# Designing a minibinder for tubulin-specific chaperone A

How can a small protein grip a helical surface crowded with both positive and negative charges? Burying a charged group costs it its water, and exposed nonpolar patches are scattered. Our target is tubulin-specific chaperone A from Trypanosomatidae, and the binder has 84 residues, with two helices joined by a loop.

Target sequence: MSDSTEPTNRFASNLRQTEAPNEKTLRIKVSSLKRTIKDLEFAKREVEREQQRLEGYRQNDSDRVSQQAKVLDEAKMMVPDSVNRIMASLKDLSSYLEKEGSTVSNEELLELARAAISDGQAAVA

Starting binder: MDDDDDDEVIADDIEIMLLQLGEILDRSEYILQYFERLRKTGPGPEDYEERIVFLRESIIEWLIDAEELYRLIERIRELLRKRR

Structure prediction before any mutation:
Amino acid sequence: MSDSTEPTNRFASNLRQTEAPNEKTLRIKVSSLKRTIKDLEFAKREVEREQQRLEGYRQNDSDRVSQQAKVLDEAKMMVPDSVNRIMASLKDLSSYLEKEGSTVSNEELLELARAAISDGQAAVA
Amino acid sequence: MDDDDDDEVIADDIEIMLLQLGEILDRSEYILQYFERLRKTGPGPEDYEERIVFLRESIIEWLIDAEELYRLIERIRELLRKRR
């Protein structure tokens, strides 16, 4: 059970001030991957929203249909861009773990890294 | 602590600074890309809350990365001060 507020206190990261350099590097790469996964989820939701808006304009014979179709196309392009960013971050984190993972003694961080890799792989599967 | 140990700590901190700077730049590019898309679409009442939350979270992640960089710079300043 977490005792943090509903949005996590970002300055709780003060605990990282005592981390060894390899642990700091690993935590940054884990955070980067988790951000790219969130970006993909947001991009997919944006596509759903812009599709619903387009359908609404079509049902009302709106003169905005043509412009909204272009907006939807742009939102759709963000999805493969986000997938590419996840794949790049997955490669970066996985390579780091392969080369430096044995030097990391923080087992909780190693589990976070492995979970993030699993989540990223599932997201792009 | 001898000079070799201090040099190693400073080198490690510089590598982490470069990684953090890379994350800051990548996040800035993503935020600008999203702002550009918002400029084209305009505000909509149905998606206002989720878009604001996403922007807030993205900016906060940017600020966290920037603060970590600042702390690393402060550490390097302190180590260099001790070498005198």

All structures and binding outcomes here are computed, so experiments might tell a different story. Each trial edits the current lead, initially the starting binder, and is compared with it. Edits always refer to the binder.

## 1. What does F54I+E61Q do?

On the binder's second helix, Phe54 rests against target Asp39 and Phe42, and Glu61 against target Arg35. The variant is a much poorer predicted binder. No reliable complex emerges, so neither the branched isoleucine nor the lost charge can be singled out.

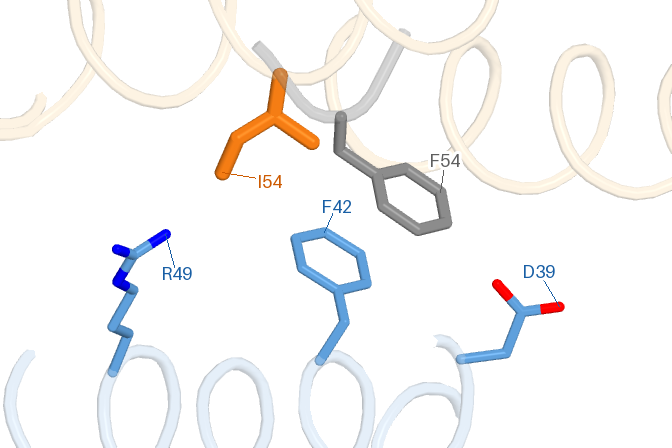
F54I near target Asp39, Phe42 and Arg49, with the old side chain gray, the new one orange and target residues blue. Here and below, any dashes link polar atoms that lie close in one sampled model; the discussion ignores those that don't recur across predictions.

## 2. How does D12E+R37A+L72K fare?

On the first helix, binder Asp12 touches target Pro21, while binder Arg37 pairs with target Glu46 and contacts Ala75. Binder Leu72, on the second, grazes target Lys24. This design falls far behind in the prediction, with no dependable binding arrangement. Losing Arg37's reach or placing lysine near lysine could each contribute.

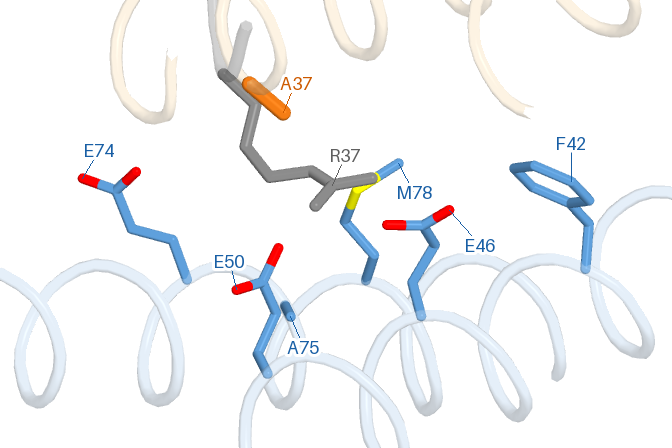
R37A with target Phe42, Glu46, Glu74 and Ala75.

## 3. What happens with D13W?

Binder Asp13, early in the first helix, has no consistent partner. The variant is expected to be a much stronger binder and becomes the current lead. Trp13 lies against target Ala20, Pro21 and Lys24, where a loop enters a helix. Its broad ring probably shields the nonpolar parts of these residues from water, which a small carboxylate does poorly.

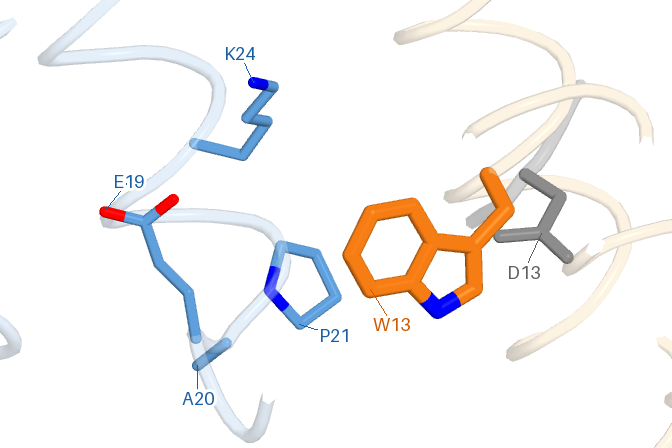
D13W beside target Glu19, Ala20, Pro21 and Lys24.

## 4. What does R27D change?

Midway along the first helix, binder Arg27 lies against target Arg35 despite their like charges, and forms a salt bridge with target Asp39. The edit gives a poorer predicted binder. Asp27 does pair with Arg35, but loses both the side-chain packing and the Asp39 bridge. An acid may be unwelcome so near Asp39.

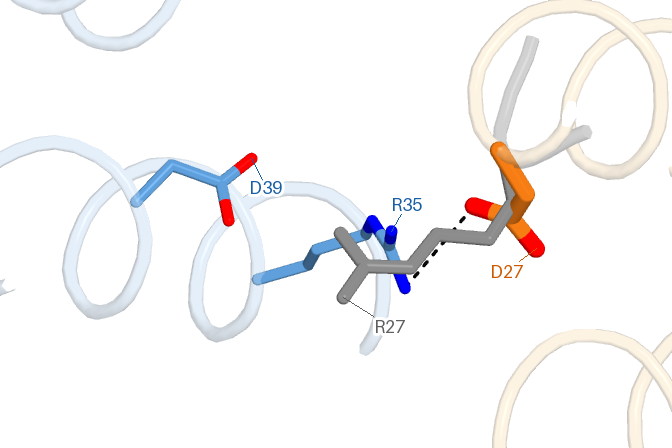
R27D with target Arg35 and Asp39.

## 5. Where does Y30D+R51G lead?

Binder Tyr30, on the first helix, spans target Asp39, Met78 and Arg85. Binder Arg51, on the second, bridges target Glu46 and Glu50, close to Arg49 and Arg53. The variant is expected to be a far weaker binder, and its placement is uncertain. Aspartate could repel target Asp39, while glycine removes the bridges and may loosen the helix.

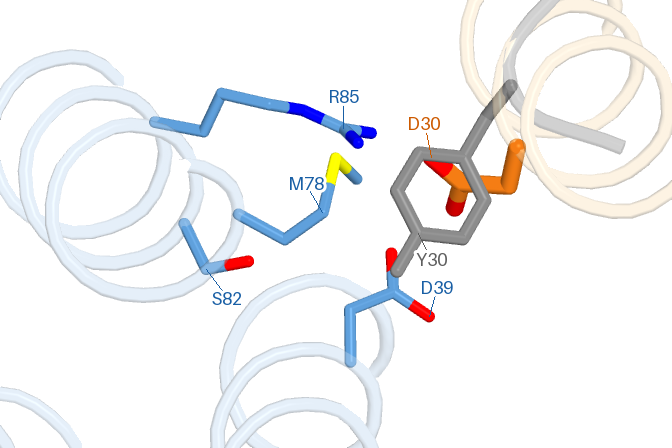
Y30D, overlaid on the earlier design's pose, with target Asp39, Met78, Ser82 and Arg85.

## 6. What about R51A+F54M?

Binder Arg51 pairs with target Glu46 and Glu50, and binder Phe54 meets target Phe42. The pair of edits comes out behind in the prediction. Met54 still reaches Phe42, but Ala51 has no lasting contact. Leaving position 51 without charged partners is a plausible cause, though it is not tested alone.

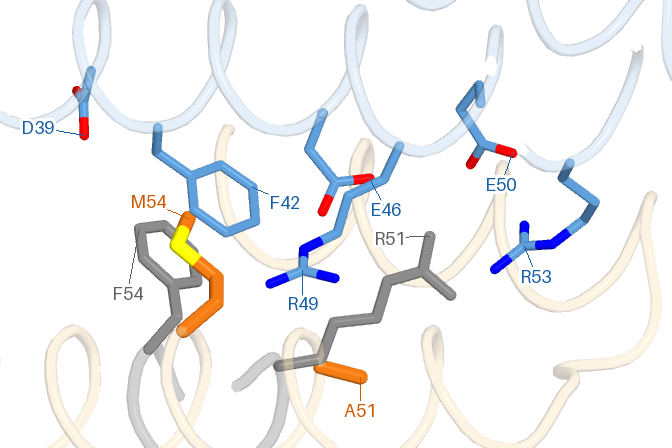
R51A+F54M with target Phe42, Glu46, Glu50 and Arg53.

## 7. What is the effect of Y70K?

Binder Tyr70, on the second helix, touches Phe11 near the target's N-terminus. Predicted binding is essentially unchanged, and the current lead stays. Lys70 gives up that contact, suggesting that this peripheral aromatic pairing contributes little.

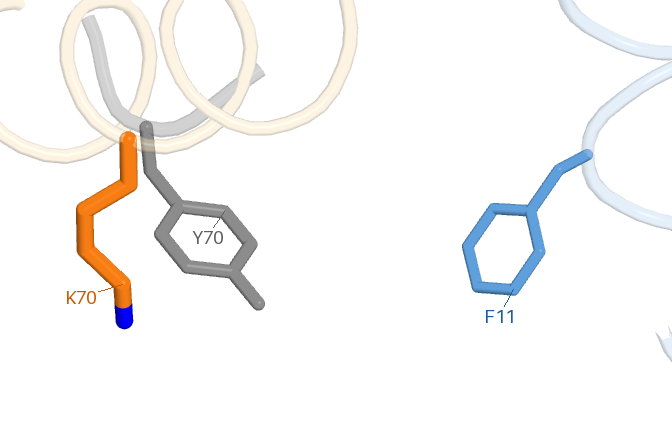
Y70K with target Phe11.

## 8. How does Y30H+Y34F+K40E compare?

Along the first helix, binder Tyr30 touches target Asp39, Met78 and Arg85, binder Tyr34 meets target Phe42 and Glu46, and binder Lys40 brushes target Gln67. The result is expected to be a weaker binder. His30 keeps only Asp39, Phe34 keeps only Phe42, and Glu40 sits near target Glu74. Reduced packing and repulsion between acids may both matter.

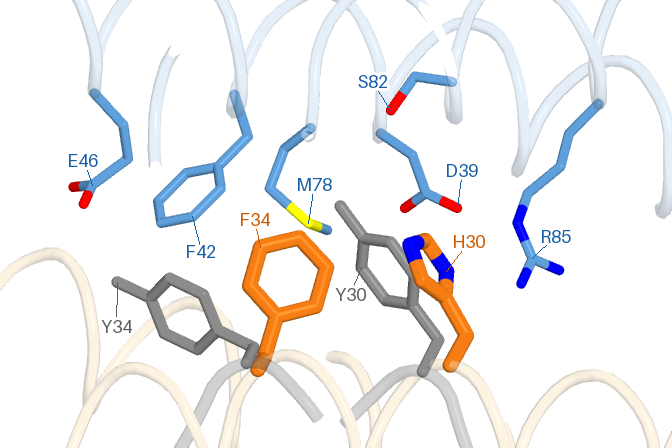
Y30H+Y34F with target Asp39, Phe42, Glu46, Met78 and Arg85.

## 9. What comes of K40Y+E78F?

Binder Lys40 only skims target Gln67, and binder Glu78, late in the second helix, has no regular partner. The prediction is about level with the current lead. Tyr40 grazes target Val71 and Phe78 meets target Phe11, while some other contacts fade. Aromatic rings evidently do not help everywhere on the rim.

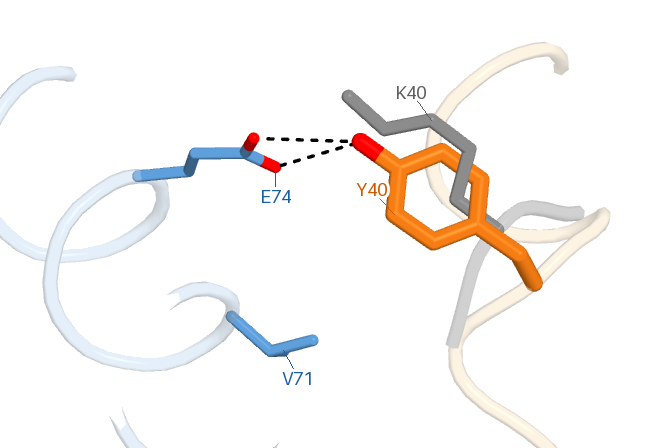
K40Y near target Val71 and Glu74.

## 10. What does E23K+R56I do?

Binder Glu23, on the first helix, hydrogen-bonds to target Ser32; binder Arg56, on the second, has no stable target contact. This is a far poorer predicted binder. Lys23 bonds to target Ser31 instead and brings positive charge close to target Arg35, while Ile56 stays unengaged. Repulsion at 23 is the likelier explanation, although position 56 could affect the fold.

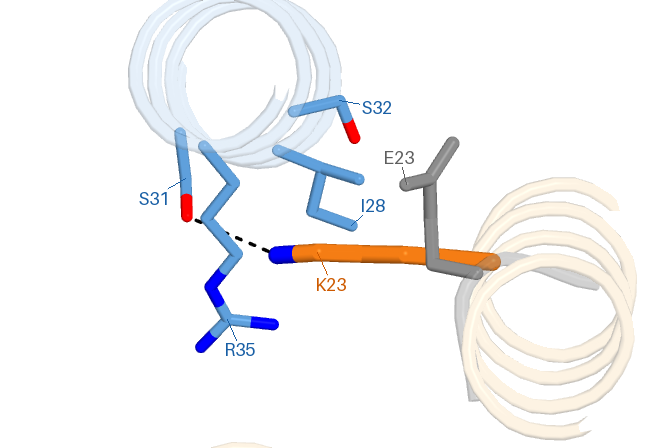
E23K with target Ile28, Ser31, Ser32 and Arg35.

## 11. How does R37Y+F54M+E61Y fare?

Binder Arg37 bridges target Glu46 and touches Glu74, binder Phe54 meets target Phe42, and binder Glu61 pairs with target Arg35 and Lys38. The variant comes out neither ahead nor behind in the prediction.

The binder shifts position. Tyr37 hydrogen-bonds to target Glu46 and Glu50 and contacts Ala75 and Met78. Met54 touches target Asp39 and Phe42, and Tyr61 lies along target Arg35 while bonding to Lys38. Packing and hydrogen bonds seem able to replace these salt bridges.

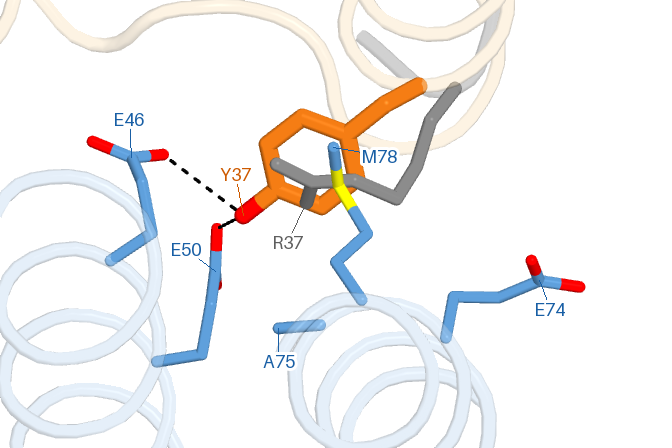
R37Y with target Glu46, Glu50, Ala75 and Met78.

## 12. What happens with F54L+R56T?

Binder Phe54 contacts target Phe42, while binder Arg56 has no firm partner. Expected binding is much the same. Leu54 keeps the Phe42 contact and Thr56 remains unengaged, so position 54 apparently does not require an aromatic ring.

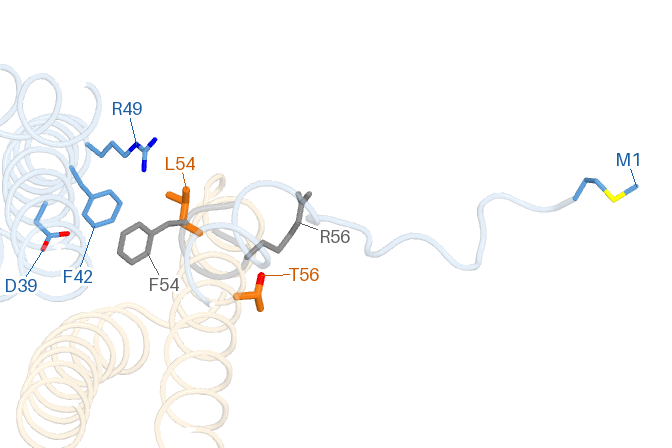
F54L+R56T with target Asp39, Phe42 and Arg49.

## 13. What does Y30R+K40R+T41N change?

Binder Tyr30 spans target Asp39, Met78 and Arg85. At the first helix's end, binder Lys40 brushes target Gln67 and binder Thr41 touches target Val71. The variant comes out ahead in the prediction, and all three edits enter the current lead.

Arg30 forms a salt bridge with target Asp39 and a hydrogen bond with Ser82, despite lying against Arg85. Arg40 pairs with target Glu74, and Asn41 retains Val71. Long basic side chains probably suit these acids, but individual credit is uncertain.

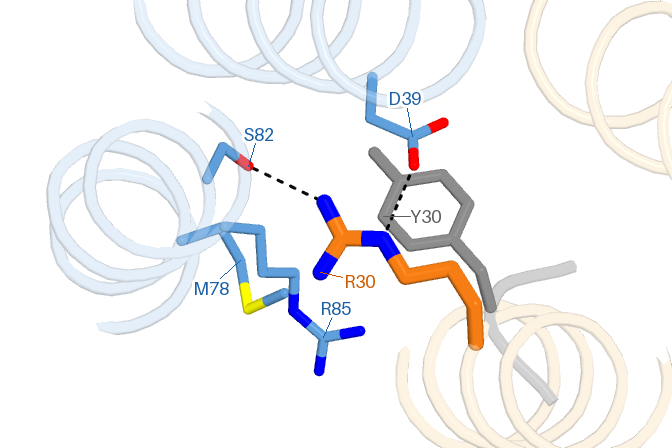
Y30R with target Asp39, Met78, Ser82 and Arg85.

## 14. What about I16V+D47G?

Binder Ile16, on the first helix, touches target Pro21 and Lys24. In the loop, binder Asp47 contacts target Arg49 and pairs with Arg53. This is a better predicted binder, and it becomes the current lead.

Val16 keeps both contacts, whereas Gly47 loses the bridge and only grazes Arg49. Binder Trp13 gains target Glu19, and binder Arg51 gains target Phe42. Smaller residues may let their neighbors settle, but the contacts do not clearly explain the gain.

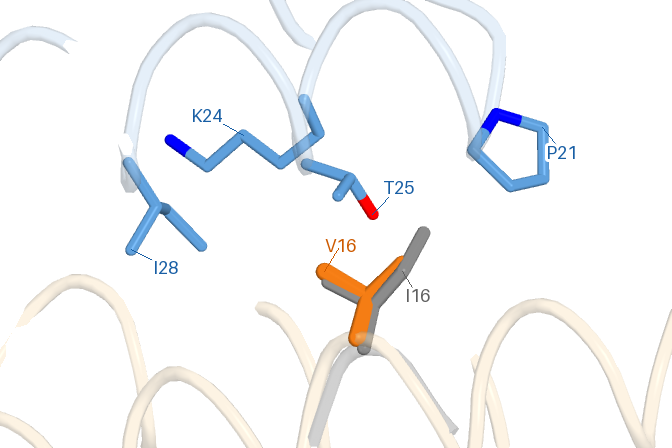
I16V with target Pro21, Lys24, Thr25 and Ile28.

## 15. What is the effect of G44D+E61D?

Binder Gly44, in the loop, skims target Arg53, and binder Glu61 pairs with target Lys38. The prediction shows no real change. Asp44 rests against Arg53, while the shorter Asp61 trades its bridge for contact with target Arg35. Gains and losses may cancel, or each may be small.

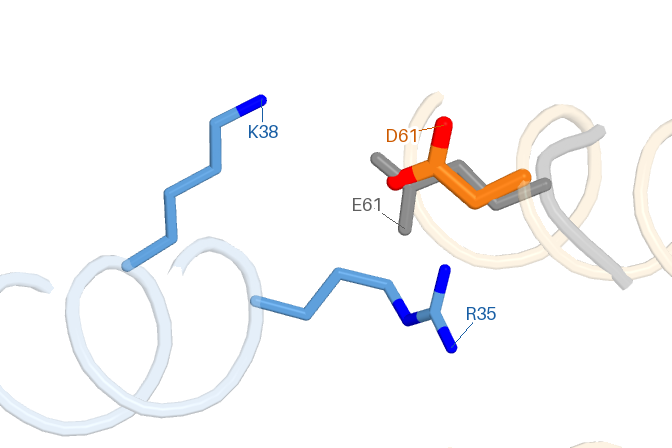
E61D with target Arg35 and Lys38.

## 16. Where does R27S+R51E+R75N lead?

Binder Arg27 lies against target Arg35. Binder Arg51 touches target Phe42 and bridges Glu46 and Glu50, while binder Arg75, on the second helix, bonds to the backbone of target Gln17. The variant is an equally good predicted binder, or nearly so.

Ser27 hardly reaches Arg35, and Asn75 disengages. Glu51 switches to target Arg49 and Arg53, though it lies near Glu50. This mixed patch seems to offer partners for either charge.

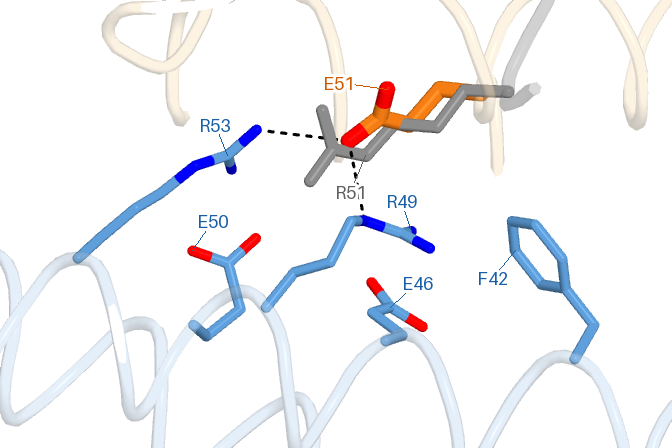
R51E with target Glu46, Arg49, Glu50 and Arg53.

## 17. What does E61D do alone?

Binder Glu61 forms a salt bridge with target Lys38. Shortening it leaves expected binding about where it was. Asp61 pairs with target Arg35 instead, suggesting that either basic neighbor will serve.

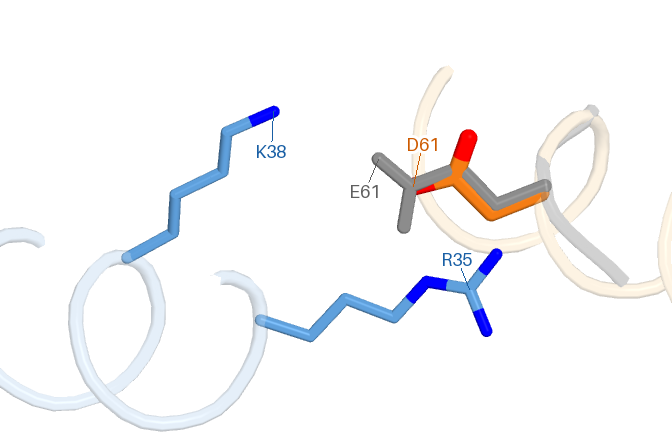
E61D near target Arg35 and Lys38.

## 18. How does V16Q+L19S+F54L compare?

Binder Val16 touches target Pro21 and Lys24. One turn along, binder Leu19 meets target Thr25, Ile28 and Lys29, while binder Phe54 contacts target Phe42. The variant is expected to be a much weaker binder.

The binder shifts: Gln16 keeps only Pro21, Ser19 just hydrogen-bonds to Lys29, and Trp13 loses target Glu19 and Ala20. Leu54 retains Phe42 and was tolerated earlier, so the polar replacements at 16 and 19 are the likelier cause.

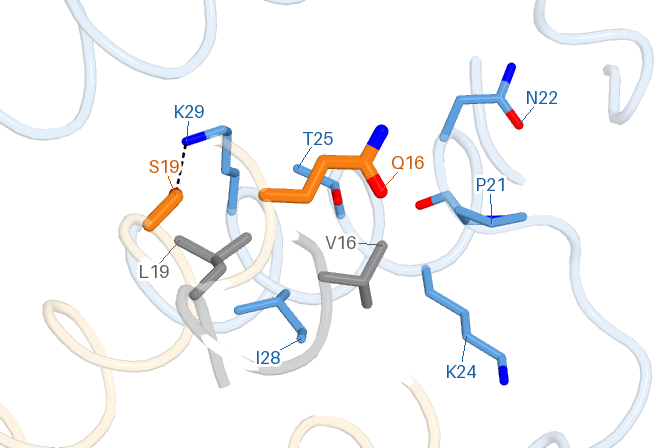
V16Q+L19S with target Pro21, Lys24, Thr25, Ile28 and Lys29.

## 19. What comes of E23L+G44D?

Binder Glu23 bonds to target Ser32 and pairs with Arg35; binder Gly44 grazes target Arg53. The design draws level in the prediction. Leu23 rests against Ser32, and Asp44 bridges to Arg53. That bridge may offset the lost one, or position 23 may simply tolerate a neutral side chain.

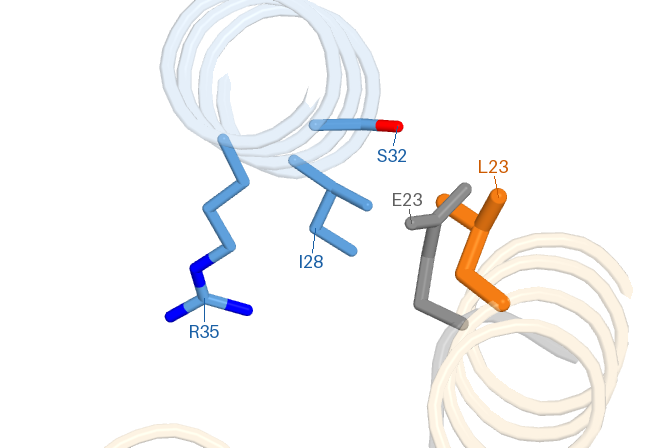
E23L with target Ile28, Ser32 and Arg35.

## What this target wants from a binder

The best design comes from trial 14 and carries D13W+I16V+Y30R+K40R+T41N+D47G. It is a far better predicted binder than the start, with a confidently modelled interface.

Final binder: MDDDDDDEVIADWIEVMLLQLGEILDRSERILQYFERLRRNGPGPEGYEERIVFLRESIIEWLIDAEELYRLIERIRELLRKRR

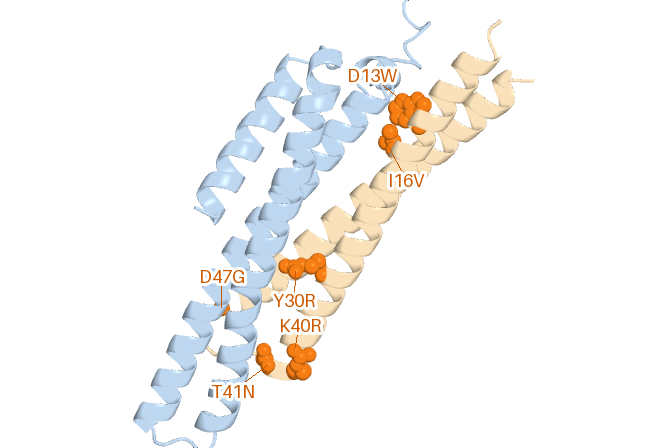
The final complex, with the target pale blue, the binder pale orange and side chains that differ from the start as orange spheres.

The predictions favor a nonpolar face on the binder's first helix, covering the target from Ala20 to Lys29. Tryptophan at binder position 13 is the only gain traced to a single edit, and valine at 16 and leucine at 19 continue that surface.

Further along, they favor arginine at binder positions 30 and 40, facing target Asp39 and Glu74, though these were tested together with Asn41. Binder Tyr34 and a hydrophobic residue at 54 cover target Phe42; phenylalanine, leucine and methionine each appear workable at 54. Position 51 seems to want a long charged residue of either sign. Position 37 accommodates arginine or tyrosine, and 61 an acid or tyrosine. Contacts with target Phe11 appear dispensable.

The predictions argue against aspartate at binder position 27. Less certainly, since these edits came in groups, they disfavor acids at 30 and 40, lysine at 23 beside target Arg35, polar residues at 16 and 19, and very small residues at 37 and 51.